Substitutions in a nanobody against a YxeA family protein

The target is a YxeA family protein from Bacillales: MKKKIGWIIATSTALIAAAPLYYFITLSLYEPSEDLYHFPVPTHAKLVGDNEHGHQYDWSRASEENGIPYGFEMVLKANGWEKGEREGASVYYTKGDHTIDLMSTSKHLDILRVDR

The starting binder is a nanobody (VHH): QVQLVESGGGLVQAGGSLRLSCAASGSIFGIHRMGWYRQAPGKQRELVAAIFNDGFATYADSVKGRFTISRGNAKNTVYLQMNSLSVEDTAVYYCAAAKVVRIPGSNKPIFYAYWGQGTQVTVSS

The predicted pose of the binder on its target:
Amino acid sequence: MKKKIGWIIATSTALIAAAPLYYFITLSLYEPSEDLYHFPVPTHAKLVGDNEHGHQYDWSRASEENGIPYGFEMVLKANGWEKGEREGASVYYTKGDHTIDLMSTSKHLDILRVDR
Amino acid sequence: QVQLVESGGGLVQAGGSLRLSCAASGSIFGIHRMGWYRQAPGKQRELVAAIFNDGFATYADSVKGRFTISRGNAKNTVYLQMNSLSVEDTAVYYCAAAKVVRIPGSNKPIFYAYWGQGTQVTVSS
Repeated sequence: MKKKIGWIIATSTALIAAAPLYYFITLSLYEPSEDLYHFPVPTHAKLVGDNEHGHQYDWSRASEENGIPYGFEMVLKANGWEKGEREGASVYYTKGDHTIDLMSTSKHLDILRVDR
Repeated sequence: QVQLVESGGGLVQAGGSLRLSCAASGSIFGIHRMGWYRQAPGKQRELVAAIFNDGFATYADSVKGRFTISRGNAKNTVYLQMNSLSVEDTAVYYCAAAKVVRIPGSNKPIFYAYWGQGTQVTVSS
């Protein structure tokens, strides 16, 4: 009984300690984009388009079926971006008066400004 | 309310072409993007192409180079030209519109999505 309780406590403590490490490592994988109202952008995404609507990226972790990785959603929330509804390939994010249309398709990420 | 009416679907032989049309009517102010999605039996609905008011367009990788989305400006109509069709393109094609509304006194926009009834595209080998 005492050995099982000690093992449970040790396992739970390790899981709790791993969460802050995951969080800080995940934050380092994203950086703010000045042109996109400081919207976090994956550091490994390759910019392939830059226009009046926003930025387009090639990014191996982008998916239409699964959307964006949980780590990206966590970083968005940590930076004050509120997740809206998913509409097709798009999920809208808002922060203050700014709105971003995040379109995730297979290996491609569009991060687009939504004006008025 | 926005109504989307698709047309142009049908049966076509592989290698052939079709042109889909979608007309938007009703409260169309605030529509900032229109597009086409498709859904084959047993599969999830997927984006085919989307176009912004100024003509900027994006495409699914599976249709790049074969499909072209375009719009008639003041007509609130979008077109999808589908060339080099194959049996894998067989699906129900849906027109979609994304609308944003900003209400005075609110700092939070309201987003609306509208969908057409769908038009069947069948590609025979």

The site lies mostly on the target's strands, where acidic residues such as E82, E85, E87, D101 and D110 mix with the less polar Y92, M103 and L112. Loops contribute H53, E64 and V114, among others. Numbering is sequential along each chain, with no antibody scheme, and all substitutions are in the binder. Every structure and every effect on binding here comes from computation rather than experiment.

1. In CDR2, F52 rests against the target's H53 and L112, and F56 against its N51, H53 and Q56. What does F52V+F56N do? Predicted affinity decreases sharply from that of the starting design, and no reliable complex emerges. Lost aromatic packing around H53 is a likely cause, though either ring could be responsible.

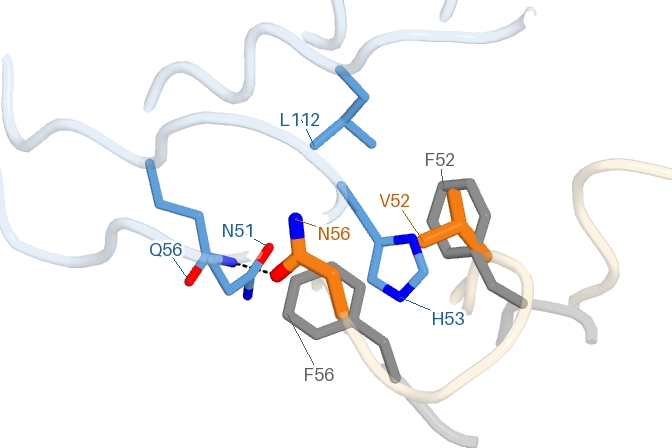
F52V+F56N beside target N51, H53, Q56 and L112, with old side chains gray, new ones orange and target residues blue. In every panel, a dashed line is a polar contact in that particular model; the text follows the consensus of the predictions, so the two can differ.

2. What about N107Y+K108Y in CDR3, where N107 grazes target G96 and D97, and K108 forms a salt bridge with target E82? The variant is a far poorer predicted binder and cannot be placed with confidence. Losing the charge pair may hurt, or neighboring tyrosines may be too bulky here.

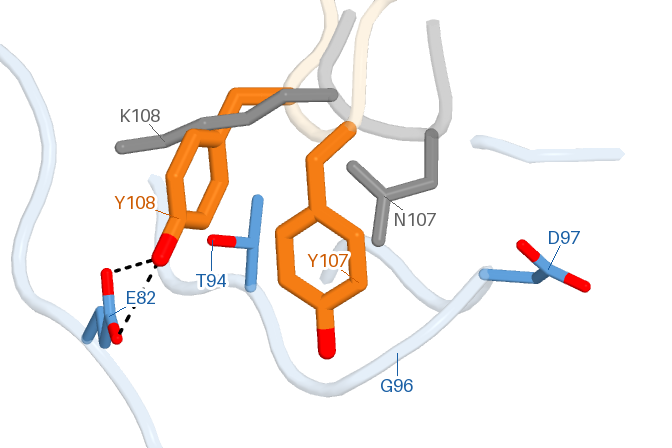
N107Y+K108Y with target E82, T94, G96 and D97.

3. R33 in CDR1 hydrogen-bonds to target S90 and Y92 and pairs with D101, while R102 in CDR3 bonds to the backbone of target V114 and lies against R116. How does R33T+R102E fare? It is computed to be strongly unfavorable, leaving the binding geometry uncertain. Removing positive charges and adding a negative one plausibly suits this acidic surface badly.

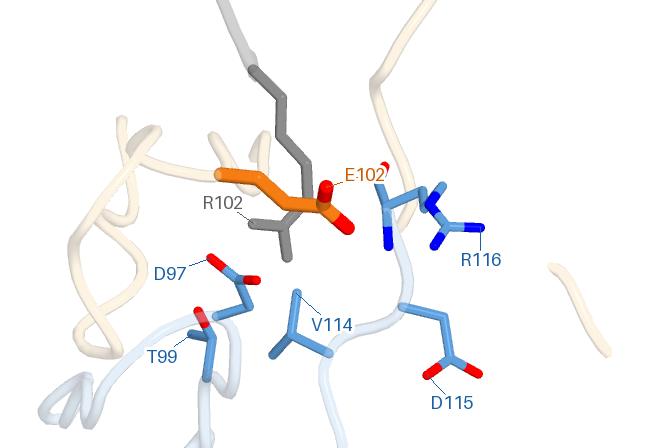
R102E overlaid on the earlier design's pose, with target D97, T99, V114, D115 and R116.

4. T58 in CDR2 touches target M103 and hydrogen-bonds to D110, and F111 in CDR3 covers target Y92, T94 and T99. What follows from T58I+F111V? Predicted affinity increases greatly, and both substitutions are carried forward in the best design so far. I58 now leans on D110, and V111 keeps only the Y92 contact. A larger nonpolar side chain may fit position 58 better, but the contacts do not explain so large a gain or apportion it.

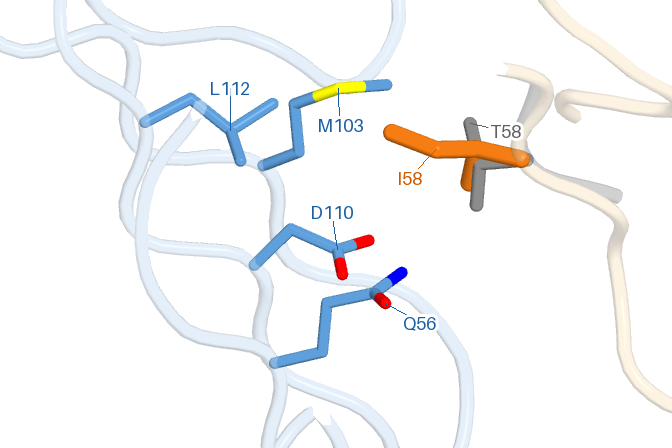
T58I among target Q56, M103, D110 and L112.

5. In this design, the binder's R102 lies against the target's R116, positive beside positive. Does R102I make a difference? Predicted affinity is essentially unchanged, so R102 stays. I102 still touches R116, while the binder's R33 gains a salt bridge to target E87, its A98 meets E87 and its V100 meets target Y92. The like charges apparently cost little.

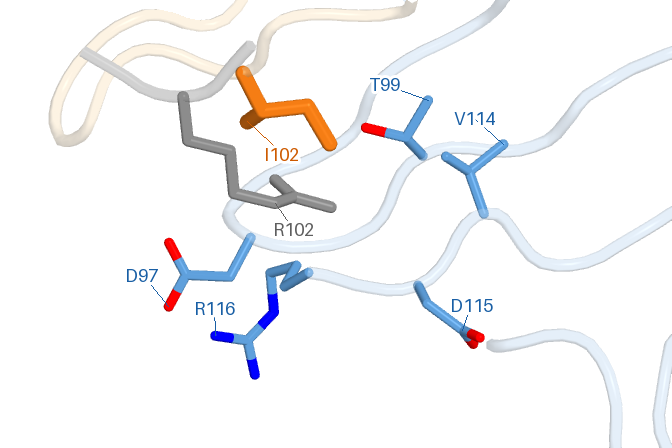
R102I near target D97, T99, V114, D115 and R116.

6. With N107 against target G96 and V111 against target Y92, what happens with N107H+V111F? The pair is computed to be about neutral and is not kept. H107 still contacts G96, and F111 reaches target T99 and V114 as well as Y92. Unless the substitutions offset each other, position 111 accepts either side chain, which hints that I58 mattered more in trial 4.

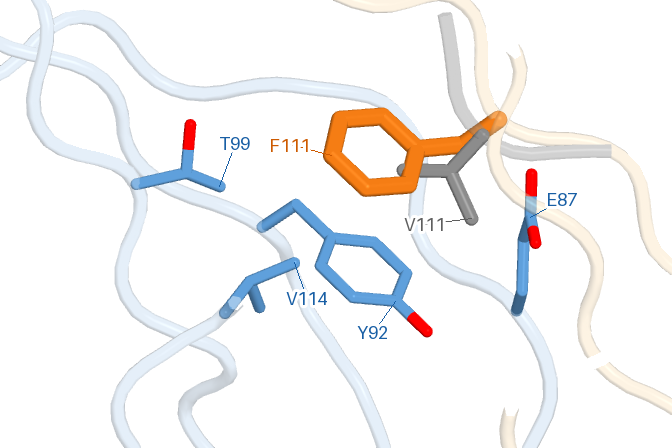
V111F with target E87, Y92, T99 and V114.

7. R33 bonds to target S90 and Y92, pairs with D101 and now rests on M103. What does R33Y do alone? Predicted affinity decreases steeply, and the model finds no dependable arrangement. Tyrosine offers bulk and a hydroxyl but cannot form a salt bridge, so this spot probably calls for a flexible, positive side chain.

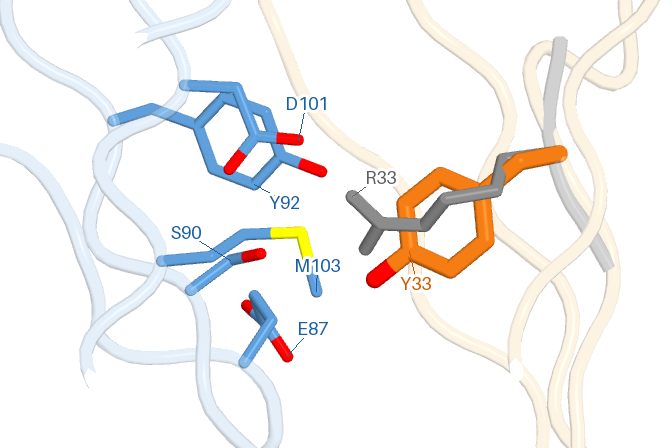
R33Y overlaid on the earlier design's pose, with target E87, S90, Y92, D101 and M103.

8. Where does I58T+K108Y lead, given that I58 contacts target D110 and K108 pairs with target E82? It yields a much poorer predicted binder. T58 recovers its hydrogen bond to D110, and Y108 lies on target T94 without the salt bridge. Elsewhere, the binder's F56 gains target L112 and its W115 leaves target G88. The result fits a preference for isoleucine at 58, although Y108 also featured in trial 2 and may share the blame.

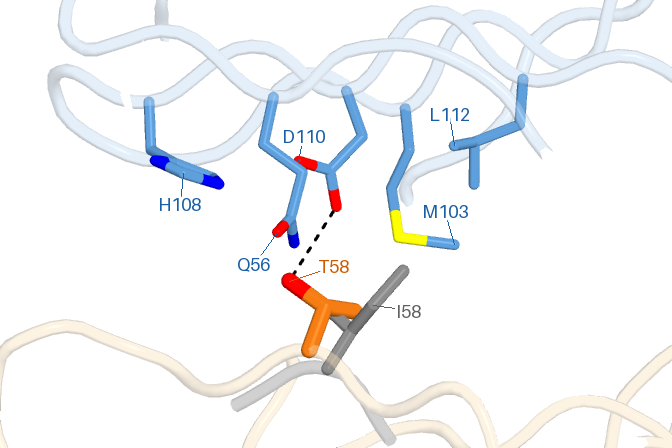
I58T among target Q56, M103, H108, D110 and L112.

9. Neither G30 in CDR1 nor Y112 in CDR3 has a lasting contact with the target. What comes of G30A+Y112R? The pair is computed to be favorable, and both join the best design so far. A30 still makes no stable contact, and R112 only brushes target E85. However, the binder's H32 gains target V114, its R33 pairs with target E87 and its Y37 bonds to the E87 backbone, while its P109 leaves target T94. Extra positive charge may complement the acidic surface, or alanine may steady CDR1.

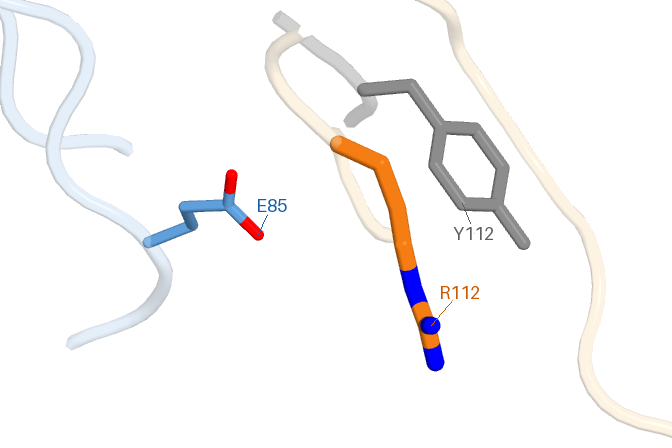
Y112R and target E85.

10. R33 now pairs with target E87 and D101 and bonds to S90 and Y92, while I58 sits on target M103. How does R33G+I58S compare? Predicted affinity decreases markedly, with no trustworthy complex to inspect. Glycine can make none of arginine's side-chain bonds and serine offers little nonpolar surface, so both could contribute.

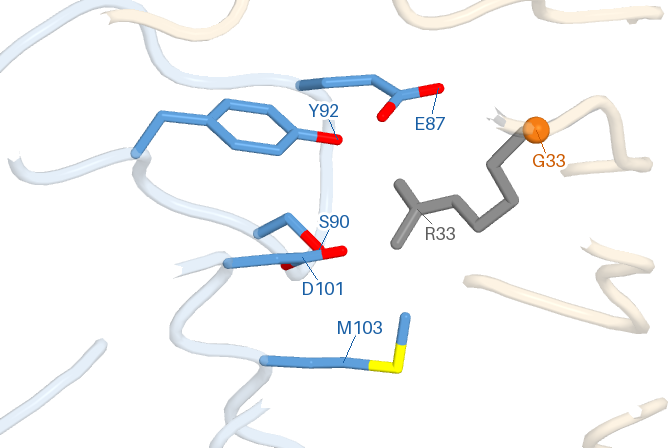
R33G overlaid on the earlier design's pose, with target E87, S90, Y92, D101 and M103.

11. What is the effect of K108I, which replaces the lysine paired with target E82? Predicted affinity holds about level, and K108 is retained. I108 settles against target T94. The binder's R33 and V111 gain packing with target M103 and V114 respectively, while its Y37 and A113 lose hydrogen bonds to target E87 and E85. The E82 salt bridge thus seems replaceable, and lost charge alone is unlikely to explain trials 2 and 8.

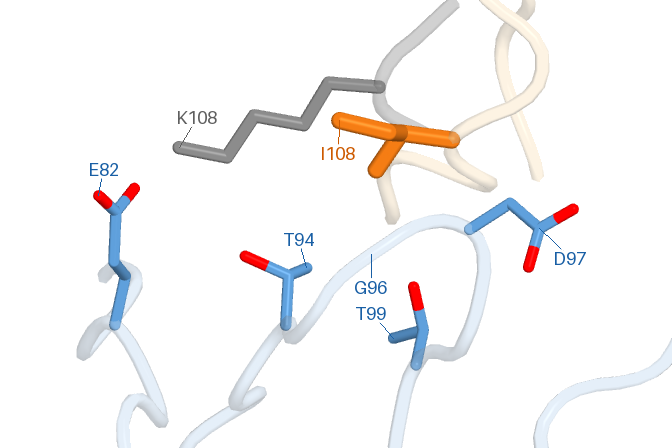
K108I with target E82, T94, G96, D97 and T99.

12. R102 remains close to the like-charged target R116. How does R102Y turn out? The variant is a poorer predicted binder than the best design so far. Y102 lies against R116, and the binder's R33 and L47 gain packing with target M103 and A89. But its H32 leaves target V114, and R33 and Y37 lose their bonds to target E87. Since isoleucine removed the same charge harmlessly, the ring may be shifting how the binder sits.

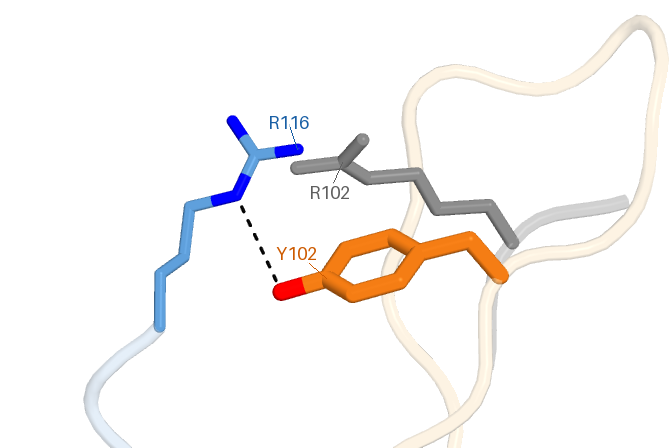
R102Y and target R116.

13. What of R33K, at the residue linked to target E87, D101, S90 and Y92? Predicted affinity increases, and K33 enters the best design so far. Lysine keeps the salt bridges and the S90 hydrogen bond but gives up the bond to Y92. The binder's H32 now presses on D101, and its L47 on target A89. The slimmer side chain may supply the needed charge while letting its neighbors settle closer.

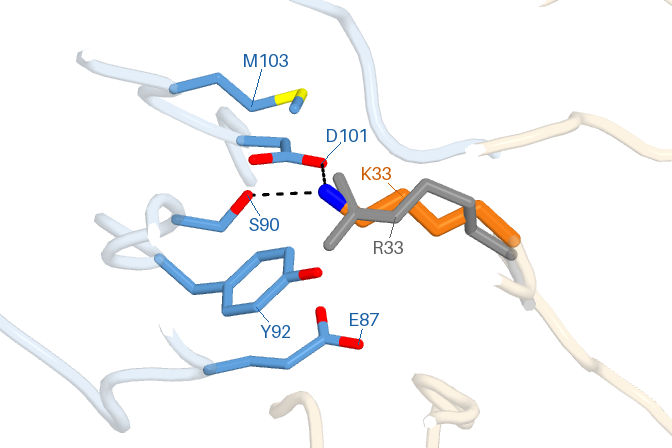
R33K among target E87, S90, Y92, D101 and M103.

14. In CDR2, F52 contacts target H53 and L112, while D54 touches and hydrogen-bonds to H53 but sits near the target's negative E52. What is the net effect of F52I+D54G? It is computed to be unfavorable. I52 keeps the same partners, but G54 hardly reaches H53. The binder's F56 and I58 gain target Q56 and D110, yet its K33 and Y37 lose their bonds to target E87, and R112 loses a salt bridge it had formed with target E85. A looser hold on H53 may outweigh any relief of repulsion.

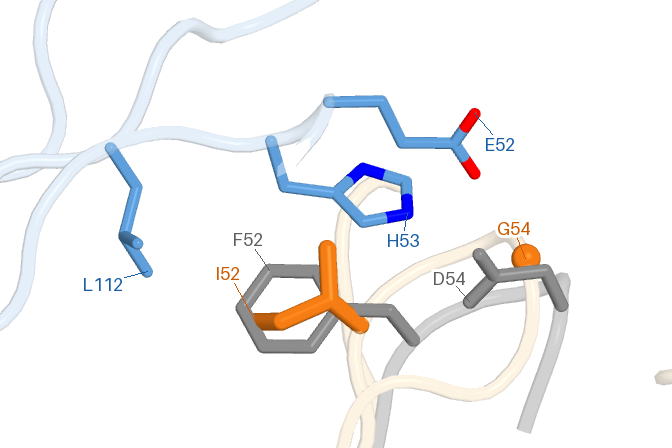
F52I+D54G beside target E52, H53 and L112.

15. With F52 on target H53 and L112, and R112 paired with target E85, what does F52N+R112D bring? The result is a far poorer predicted binder. N52 only skims H53, and D112 has no consistent partner. Although the binder's F56 and I58 add packing, its H32 loses packing with target D101, and its K33 and Y37 again lose their bonds to target E87. Reduced nonpolar contact at 52 and repulsion between D112 and E85 are both plausible causes.

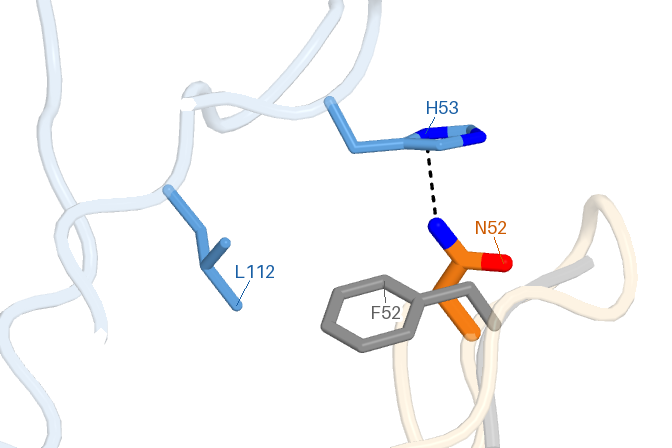
F52N beside target H53 and L112.

16. A50 in CDR2 scarcely reaches target M103, and K108 pairs with target E82 while resting on T94. Which way does A50K+K108N go? Predicted affinity decreases. K50 pairs with target E87, bonds to S90 and lies on M103, whereas N108 merely grazes target G96. The binder's K33 gains a bond to target Y92, but its H32 loses contact with Y92 and D101. The added lysine may crowd an occupied patch, or asparagine may fail to replace what K108 provided.

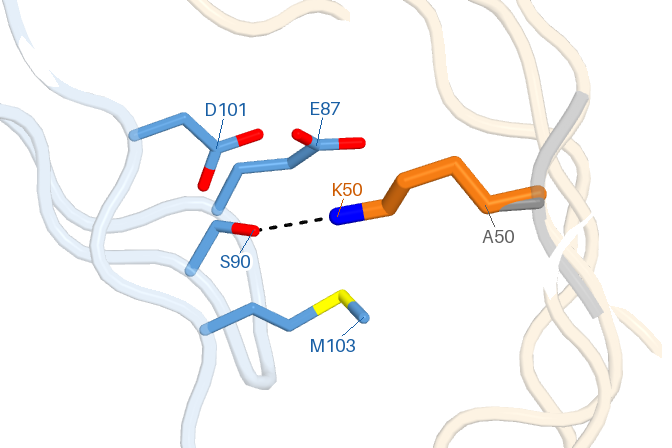
A50K among target E87, S90, D101 and M103.

17. K33 engages target E87, D101 and S90, and V111 touches target Y92. What results from K33Y+V111Y? The pair is computed to be highly unfavorable, and its placement on the target is unresolved. Tyrosine at 33 was enough to do this in trial 7, so little can be inferred about Y111.

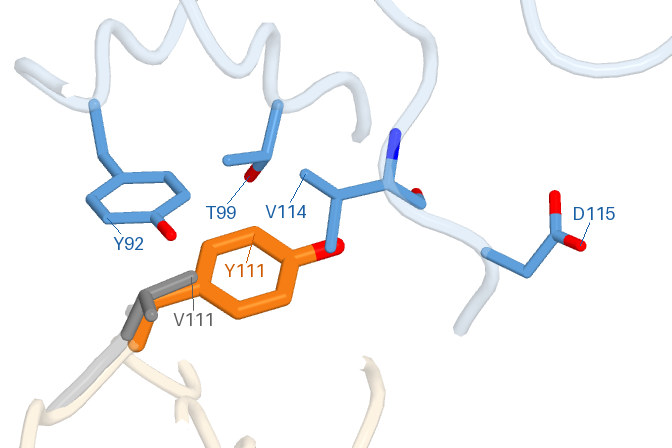
V111Y overlaid on the earlier design's pose, with target Y92, T99, V114 and D115.

The best design overall is that of trial 13, which carries G30A+R33K+T58I+F111V+Y112R. It is a far better predicted binder than the start, with a confidently modelled interface.

Its sequence is: QVQLVESGGGLVQAGGSLRLSCAASGSIFAIHKMGWYRQAPGKQRELVAAIFNDGFAIYADSVKGRFTISRGNAKNTVYLQMNSLSVEDTAVYYCAAAKVVRIPGSNKPIVRAYWGQGTQVTVSS

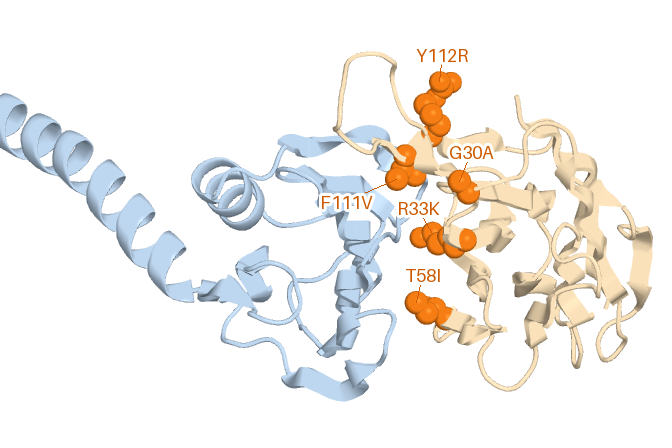
The whole final complex, with the target pale blue, the binder pale orange and side chains that differ from the start as orange spheres.

What does this target want from a binder? The predictions most clearly favor a flexible positive side chain at binder position 33, facing target E87, D101 and S90, with lysine ahead of arginine. Next to it, H32 lies against target Y92, D101 and V114. They also favor designs with nonpolar isoleucine at 58, near target M103, and arginine at 112, near target E85, although neither was tested alone.

In CDR2, the predictions favor keeping the aromatic F52 and F56 and the hydrogen-bonding D54 around target H53. Framework residues, never varied here, complete the modelled interface: Y37 bonds to the backbone of target E87 and A89, L47 to target E64, and D61 to target H108. There is more latitude in CDR3, where arginine or isoleucine serves at 102, lysine or isoleucine at 108, and probably valine or phenylalanine at 111.

The predictions argue against removing the charge at 33 and against tyrosine at 102. With less certainty, because these came in pairs, they disfavor tyrosine at 108, acidic residues at 102 or 112, smaller side chains at 52 and an extra lysine at 50. A substitution that makes new contacts can still lower predicted affinity, so it has to be judged along with what the rest of the interface loses.